The target is the transcriptional regulator MraZ from Opitutae, of which the sequence shown may be a single domain.

Target sequence: MSANNTGKFFGEYRHSVDDKGRLTIPSQWRPELDSDANNFLALPSLTEKSVTVYPPRMIEQLYERFSQISMGNKDGQRAIRRVMSMAQNFSFDRQGRINLSEKLIKHAGLSKSVVLLGEASKFMIYDEALYDQLMAEDEASDDLADIAKDFGF

Starting binder, an 82-residue minibinder: SPPTPLERLFVLIMKHWISIAEENLERLKAMEASGEASPEEVEEFRRELIEFLEDMIEMAEEQGNRYSRRFIRRVRKIMSLA

The predicted pose of the binder on its target:
């Protein structure tokens, strides 16, 4: 795998889930699907009700995050075991569609509509109603405005 | 055939955790040999090590992939020495 692991997942997109329970990714992300690297890993997020999707080139970086575990860190061990028990390999079809497992759908509370959020090298899947609630809460918070001032936003 | 992303992640995690377990087995044996740790301290450390090894076996069983049996055997060997 190349050392150049720059991300290709940008933007926020909304999609309905079709009658067969399938999700479609944006056409803007199609280049990531056009190679032998169409073999992705979906994990539950540990910090919120969402699914994180990693392309195969990200597995070593994901492992590096897990490698900080010590024998005495029982909470970290439990978290890794939970993530691994819910993880799903998948490939997108030619129309860029997938089915997530029941475990991941239940974890993220996904229903008829989702938000796909790019995070450069990976992307997230949220239930649309939950995502909109989280964004409304962020906009109401003075903390974000204060943080933005410190970085010149 | 090449491993899937999940198999790659599993192998990387298990190899790292085995390294941790082997290091701590050496620490346990040093504690026993030195005699400076109380029997209660030695048993608590042993229990923690055994629990870690049991968690590794459970994860490998849950994954049930083509690497799982080899890792389970290696973990059981470490456990037998604890």
């Amino acid at each position: 795998m190349s050392a150049n692991n720059t991300g290709k997942f940008f933007g926020e997109y909304r999609h309905s889930v079709d009658d067969k329970g399938r999700l479609t990714i944006p056409s803007q992300w199609r280049p990531e699907l056009d190679s032998d690297a169409n073999n992705f890993l979906a994990l539950p997020s540990l910090t919120e009700k969402s699914v994180t999707v990693y392309p195969p080139r990200m597995i070593e970086q994901l492992y590096e995050r897990f490698s900080q575990i010590s024998m005495g860190n029982k909470d970290g061990q439990r978290a890794i075991r939970r993530v691994m028990s819910m993880a799903q390999n998948f490939s997108f079809d030619r129309q860029g569609r997938i089915n997530l497992s029941e475990k991941l759908i239940k974890h993220a509370g996904l229903s008829k509509s989702v938000v796909l959020l790019g995070e450069a090298s990976k992307f997230m899947i949220y239930d649309e109603a939950l995502y909109d609630q989280l964004m409304a809460e962020d906009e109401a918070s003075d903390d974000l405005a204060d943080i933005a001032k410190d970085f010149g936003f | 055939s090449p491993p899937t992303p999940l198999e790659r992640l599993f192998v990387l995690i298990m190899k790292h955790w085995i390294s941790i377990a082997e290091e701590n087995l050496e620490r346990l044996k040093a504690m026993e040999a030195s005699g400076e740790a109380s029997p209660e301290e030695v048993e608590e450390f042993r229990r923690e090590l055994i629990e870690f090894l049991e968690d590794m076996i459970e994860m490998a069983e849950e994954q049930g992939n083509r690497y799982s049996r080899r890792f389970i055997r290696r973990v059981r060997k470490i456990m037998s020495l604890a």

The structures here are computed, not measured, and so is every effect on binding: each is a call based on how a structure prediction model scored the interface.

## Trial 1: F52Y + A82V

The first mutant changes two binder residues. F52, on helix 2, rests against the target's M71 and Q77. A82, in the loop at the chain's end, has no steady contact with the target. The entry for F52Y + A82V: relative to the best design so far, here the starting design, predicted binding persists about unchanged, so the starting design stays in place. Y52 still covers M71 and Q77, and V82 still touches nothing steadily. Tyrosine keeps phenylalanine's aromatic ring, which probably explains the tolerance at 52.

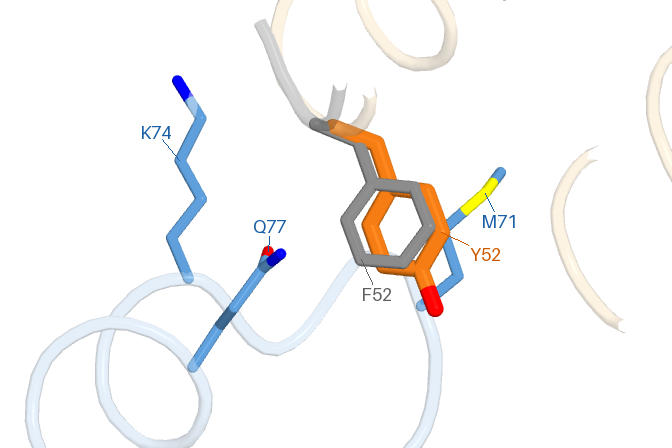
F52Y on the binder, with the old side chain in gray, the new one in orange, and target residues M71, K74 and Q77 in blue. Each close-up shows one of several predicted models, with close polar atoms joined by dashes; the description keeps to bonds found in a majority of the models.

## Trial 2: E62Q

E62, on binder helix 2, forms a salt bridge with the target's R81. The mutation swaps its negative charge for a neutral amide of similar size. Introducing E62Q into the binder roughly keeps its predicted affinity for the target, and the best design so far does not change. Q62 only grazes R81 and S85. The binder's E58 also pairs with R81, so one lost charge may be covered by its neighbor.

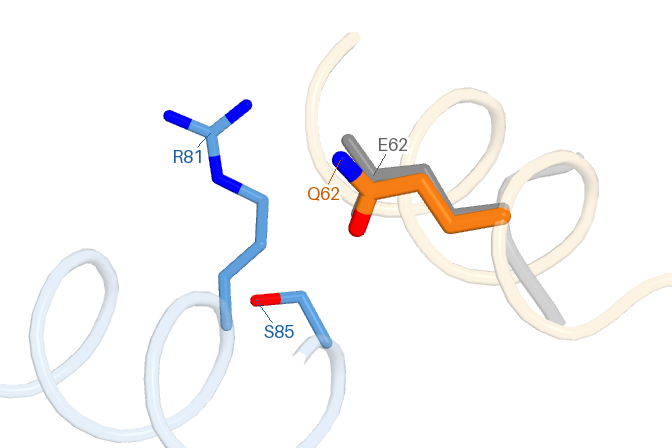
E62Q on the binder, beside target residues R81 and S85.

## Trial 3: F52L

Back to F52, which sits against the target's M71 and Q77. This time the ring is replaced by leucine's smaller, non-aromatic side chain. Per the model, F52L appears to compromise binding, and the mutant is dropped. L52 still meets M71 but loses Q77, and the binder's E48 also loses its contact with M71. Since tyrosine was tolerated here, the aromatic ring is likely what matters.

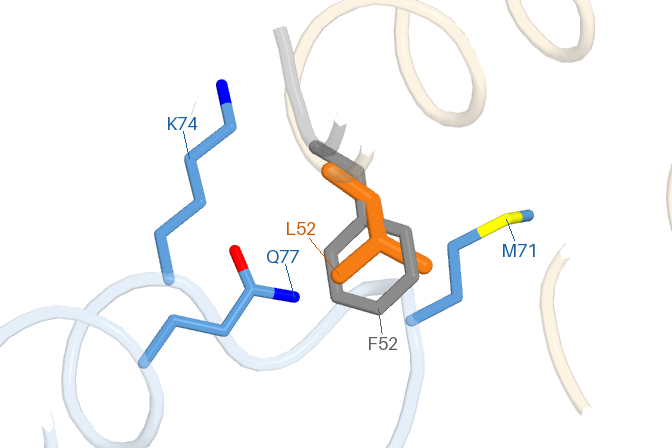
F52L on the binder, near target residues M71, K74 and Q77.

## Trial 4: L9I + Q63R

L9, on binder helix 1, sits among the target's L62, Y63, F66 and M84. Q63, on helix 2, uses its side chain to hydrogen-bond to the backbone of M84. Let's talk about L9I + Q63R: it is predicted to hurt binding to the target, so the best design so far stays. I9 keeps all four contacts and adds I59, while R63 hydrogen-bonds to the backbones of M84 and A87. However, the binder's R8 loses its hydrogen bond to the backbone of P56. That loss may contribute, but the trial cannot say which mutation is responsible.

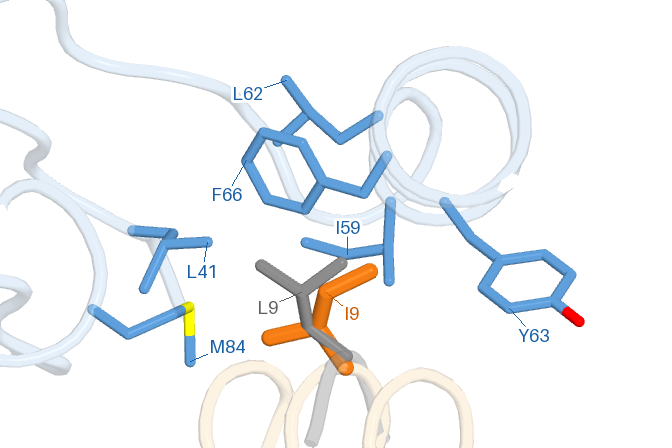
L9I on the binder, among target residues L41, I59, L62, Y63, F66 and M84.

## Trial 5: L9I + E48N

L9I returns, now paired with a change at E48 on binder helix 2. E48 touches the target's M71 and hydrogen-bonds to the backbone of G72. Next to the best design so far, the L9I + E48N variant is predicted to bind the target worse, and it is not kept. I9 holds the same four target residues as L9, but N48 has no steady contact, and R8 again loses its bond to P56. Asparagine is shorter and uncharged, which may explain the lost contacts at 48, though not necessarily the weaker prediction.

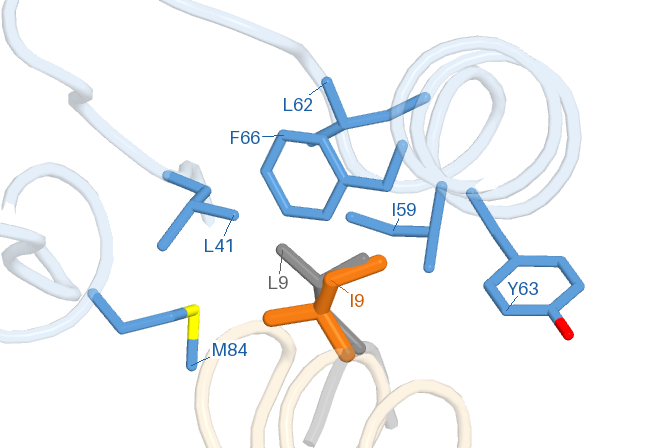
L9I on the binder, among target residues L41, I59, L62, Y63, F66 and M84.

## Trial 6: L9Y

Here position 9 changes alone. L9 sits against the target's L62, Y63, F66 and M84, and tyrosine brings a larger, aromatic side chain with a polar hydroxyl. Quick pass on L9Y: it seems to hurt binding, by prediction, and the best design so far holds. Y9 gains L41, L43 and I59 but gives up Y63. Elsewhere on the binder, F10 gains M84, I13 gains I80 and W17 gains Q77. More contacts do not bring a better prediction; the added bulk and polarity may suit this greasy site poorly.

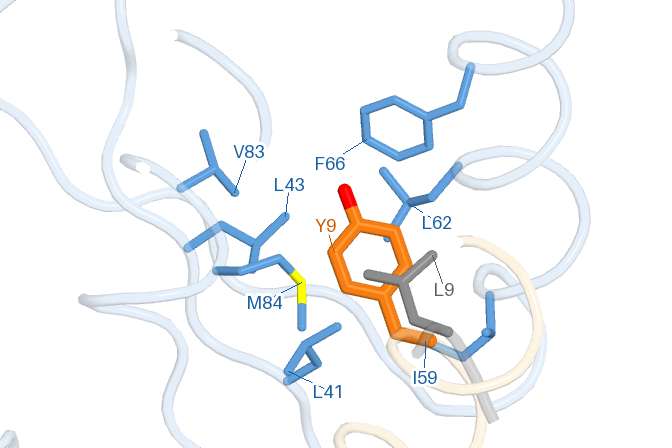
L9Y on the binder, near target residues L41, L43, I59, L62, F66, V83 and M84.

## Trial 7: Y67F

Y67 lies on binder helix 3 and has no steady contact with the target. The mutation removes its hydroxyl and keeps the ring. The entry for Y67F: relative to the best design so far, predicted binding persists about unchanged, and nothing is carried forward. F67 makes no steady contact either, so a small change away from the interface would be expected to matter little.

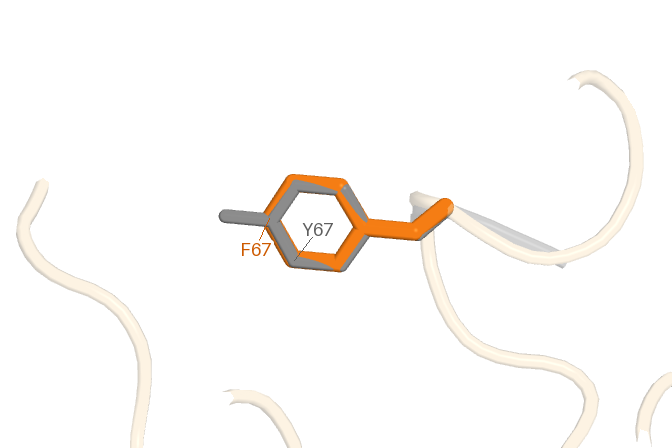
Y67F on the binder, with no target residue close enough to be drawn.

## Trial 8: L12M + E58D

L12, on binder helix 1, rests on the target's Y63. E58, on helix 2, touches R81 and forms a salt bridge with it. Introducing L12M + E58D into the binder roughly keeps its predicted affinity for the target, so the best design so far remains. M12 still meets Y63 and adds E60, while D58 keeps both the contact and the salt bridge. Both mutations are conservative: one greasy side chain for another, and one acid for another.

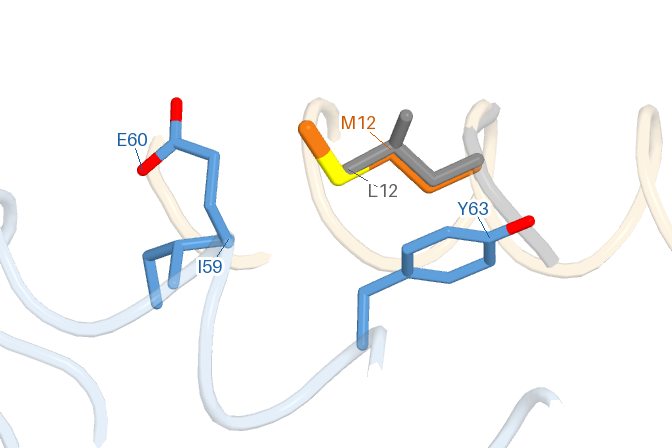
L12M on the binder, near target residues I59, E60 and Y63.

## Trial 9: F10H

F10, on binder helix 1, only brushes the target's M84. Histidine is smaller and more polar. Per the model, F10H appears to be about neutral, and the best design so far is unchanged. H10 brushes M84 just as lightly, and the binder's W17 gains a contact with Q77. A residue at the edge of the interface probably has little to lose.

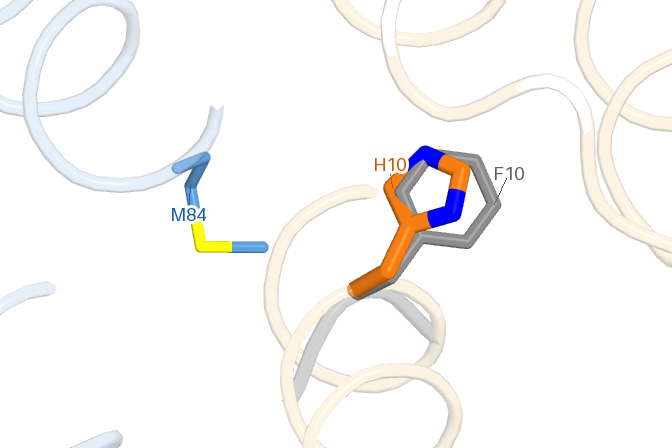
F10H on the binder, beside target residue M84.

## Trial 10: W17M + N24I

W17, on binder helix 1, sits against the target's I69 and I80. Further along the same helix, N24 touches M71. Let's talk about W17M + N24I: it is predicted to hurt binding to the target badly, and the best design so far stays. The model no longer places this mutant on the target with confidence, so its new contacts cannot be read. Methionine lacks tryptophan's large aromatic surface, a plausible cause, but N24I may share the blame.

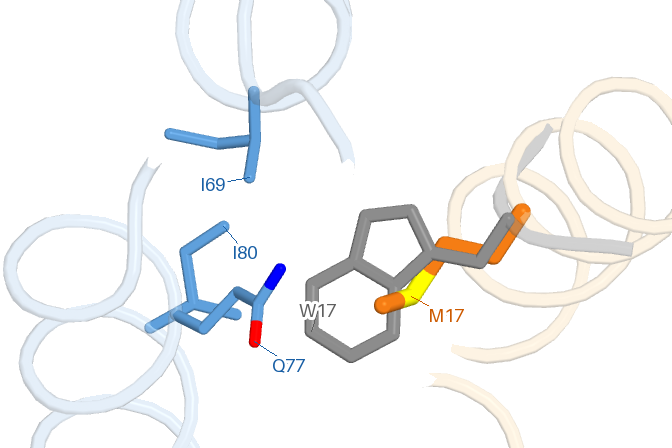
W17M on the binder, near target residues I69, Q77 and I80.

## Trial 11: R8P + L9V

R8, on binder helix 1, touches the target's I59, forms a salt bridge with E60 and hydrogen-bonds to the backbone of P56. Its neighbor L9 fills the site formed by L62, Y63, F66 and M84. Next to the best design so far, the R8P + L9V variant is predicted to bind the target far worse, and it is discarded. Again there is no trustworthy placement to inspect. Proline cannot supply arginine's charge, and valine is smaller than leucine; either loss could contribute.

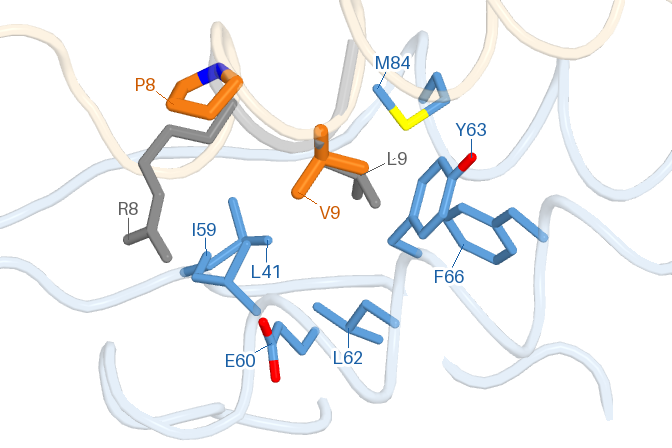
R8P and L9V on the binder, near target residues L41, I59, E60, L62, Y63, F66 and M84.

## Trial 12: L6V + I20F

L6, near the start of binder helix 1, meets the target's L41, M84 and A87, and its backbone hydrogen-bonds to N89. I20, on the same helix, only grazes I69 and M71. Quick pass on L6V + I20F: it seems to hurt binding, by prediction, so the best design so far stands. V6 keeps the backbone bond and gains Q88 and N89 but loses M84. F20 now rests on M71, and P5 gains F40 and L41, while E48 loses M71. Valine's smaller size may explain the lost M84 contact, but the two mutations are not separated.

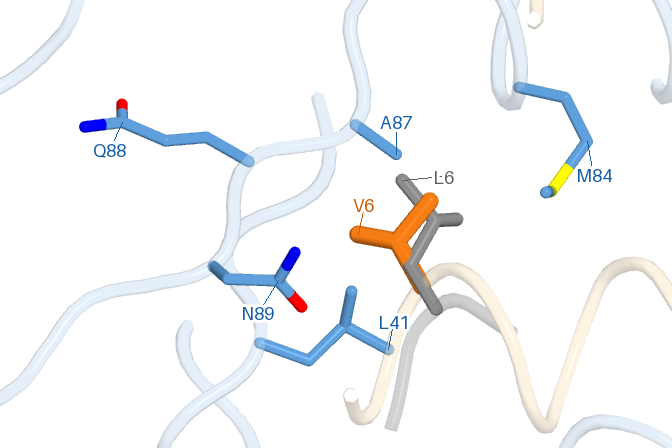
L6V on the binder, near target residues L41, M84, A87, Q88 and N89.

## Trial 13: L12F + E48R

L12 rests on the target's Y63. E48 touches M71 and hydrogen-bonds to the backbone of G72, and here its charge is reversed. The entry for L12F + E48R: relative to the best design so far, predicted binding persists about unchanged, and the mutant is not adopted. F12 reaches Y63, F66 and S67, whereas R48 barely meets M71 and G72. The binder's I20 gains I69, and H16 loses Y63. The larger ring at 12 may offset what is lost elsewhere.

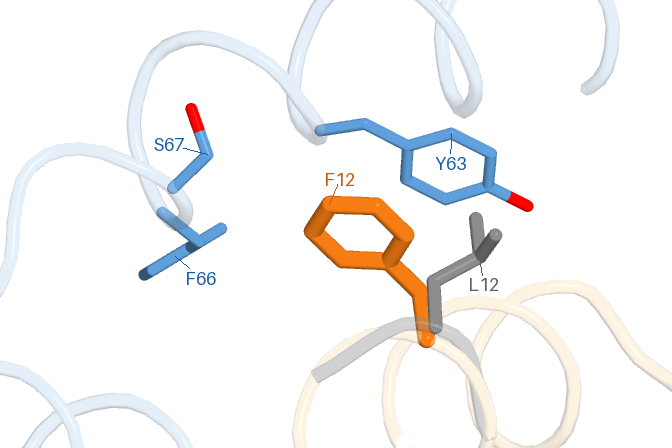
L12F on the binder, near target residues Y63, F66 and S67.

## Trial 14: I13L

I13, on binder helix 1, sits against the target's F66 and M84. Leucine has the same size and greasiness but a different branching. Introducing I13L into the binder raises its predicted affinity for the target by a large margin. This mutant becomes the best design so far, and L13 is carried forward. L13 keeps F66 and M84 and adds Y63, although F45 and L49 on helix 2 lose their contacts with M71. The changed side-chain shape probably suits this greasy site better.

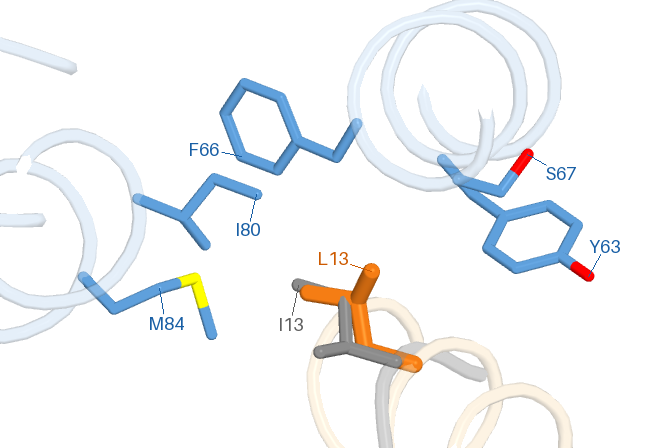
I13L on the binder, near target residues Y63, F66, S67, I80 and M84.

## Trial 15: L9F + D55S

Building on L13, this mutant changes L9, which sits among the target's L62, Y63, F66 and M84, and D55 on binder helix 2, which forms a salt bridge with R81. Per the model, L9F + D55S appears to compromise binding severely, and the I13L design remains the best so far. F9 touches the same four residues, but L13 loses Y63 and M84. S55 only skims Q77 and R81. F10 gains M84, and F45 and L49 regain M71. The bulkier ring at 9 may disturb L13, though D55S is also in play.

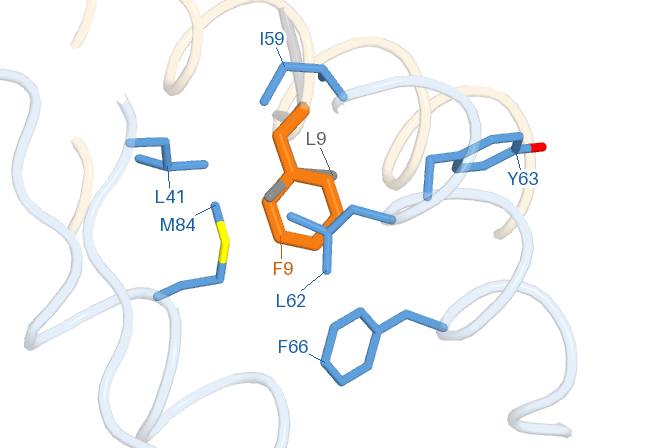
L9F on the binder, near target residues L41, I59, L62, Y63, F66 and M84.

## Trial 16: D55N

Now D55 changes alone, swapping the acid that pairs with the target's R81 for a neutral amide. Let's talk about D55N: it is not predicted to change binding to the target much, so the best design so far stays. N55 only skims Q77 and R81. Meanwhile F45 regains M71, and E48 regains its contact with G72 and the hydrogen bond to that residue's backbone. Losing the charge at 55 seems affordable, perhaps because other binder acids remain near R81.

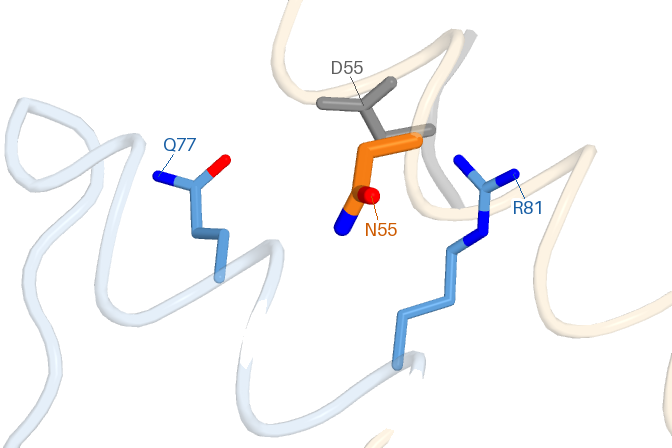
D55N on the binder, near target residues Q77 and R81.

## Trial 17: D55N + E58L

D55N returns, joined by a change at E58, which also forms a salt bridge with the target's R81. Next to the best design so far, the D55N + E58L variant is predicted to bind the target better. It takes over as the best, with both mutations carried forward. N55 now hydrogen-bonds to R81, and L58 rests against the same residue. F45 and E48 regain the contacts seen in the previous trial. As D55N alone was about neutral, the gain points to E58L or to the pair together. Leucine may offer greasy contact to arginine's carbon chain while E62 still supplies a negative charge.

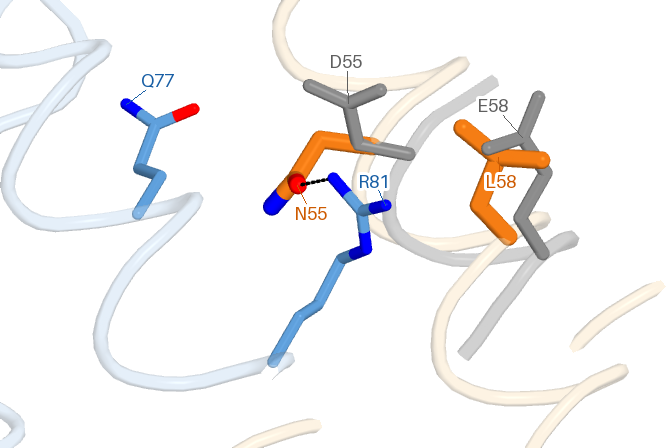
D55N and E58L on the binder, near target residues Q77 and R81.

## Trial 18: I20V + F45L

I20, on binder helix 1, barely reaches the target's M71, while F45, on helix 2, sits against it. Both become smaller. Quick pass on I20V + F45L: it seems to help binding, by prediction, and the mutant becomes the best design so far, with both mutations kept. V20 now rests on M71 and L45 only skims it, so the contact shifts from one helix to the other. The binder's R47 also ends up near K74, a like charge that would not be expected to help. The contacts do not clearly explain the gain, and neither mutation was tested alone.

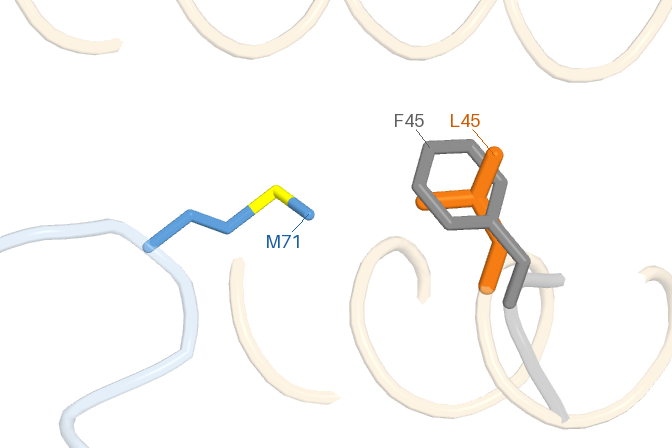
F45L on the binder, beside target residue M71.

## Trial 19: T4N + K15E

T4, in the loop before binder helix 1, touches and hydrogen-bonds to the target's N89. K15, on helix 1, has no steady target contact. The entry for T4N + K15E: relative to the best design so far, predicted binding persists about unchanged, so neither mutation is kept. N4 preserves both interactions with N89, as another polar side chain plausibly can, and E15 still touches nothing steadily. R47 is no longer close to K74, yet that brings no clear predicted benefit.

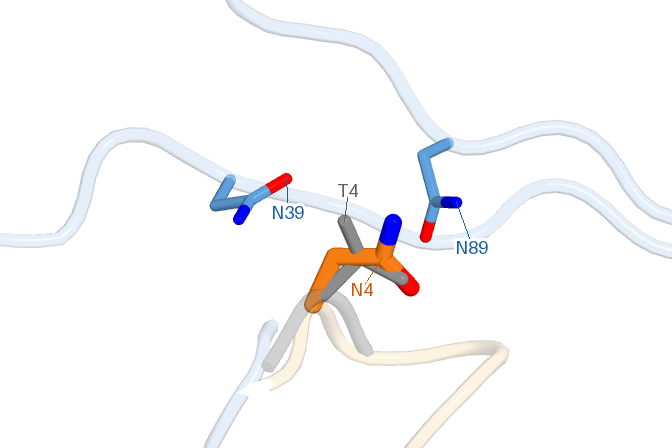
T4N on the binder, near target residues N39 and N89.

## The final design

The overall best is the trial 18 mutant, which carries I13L, I20V, F45L, D55N and E58L. It is predicted to bind far better than the starting design.

Final binder sequence: SPPTPLERLFVLLMKHWISVAEENLERLKAMEASGEASPEEVEELRRELIEFLENMILMAEEQGNRYSRRFIRRVRKIMSLA

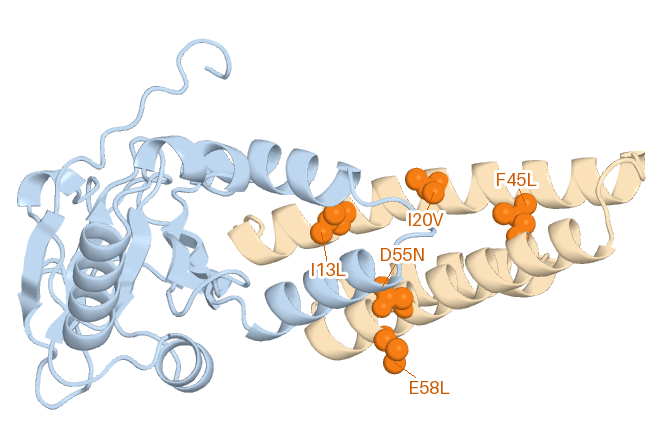
The whole final complex, with the target in pale blue, the binder in pale orange, and the side chains that differ from the start as orange spheres.

## What this target wants from a binder

The predictions favor a greasy stripe along binder helix 1, facing the target's L62, Y63, F66 and M84. Leucine at 13 is the clearest gain. Leucine at 9 is worth keeping: tyrosine alone was predicted worse, and isoleucine, valine and phenylalanine all fared worse in combinations. Position 12 looks more tolerant of greasy side chains. L6 and W17 also look worth keeping, though their replacements were only tested alongside other mutations.

On helix 2, position 52 wants an aromatic ring against M71 and Q77. Around R81, the predictions favor a mix over a full set of acids: a polar residue at 55, leucine at 58 and an acid at 62, although E62 was dispensable in the starting design. Small greasy residues at 20 and 45 work as a pair near M71.

What to avoid is added bulk at 9, loss of the ring at 52, and the combinations R8P + L9V and W17M + N24I. A longer contact list is no guarantee of a better prediction, as L9Y shows.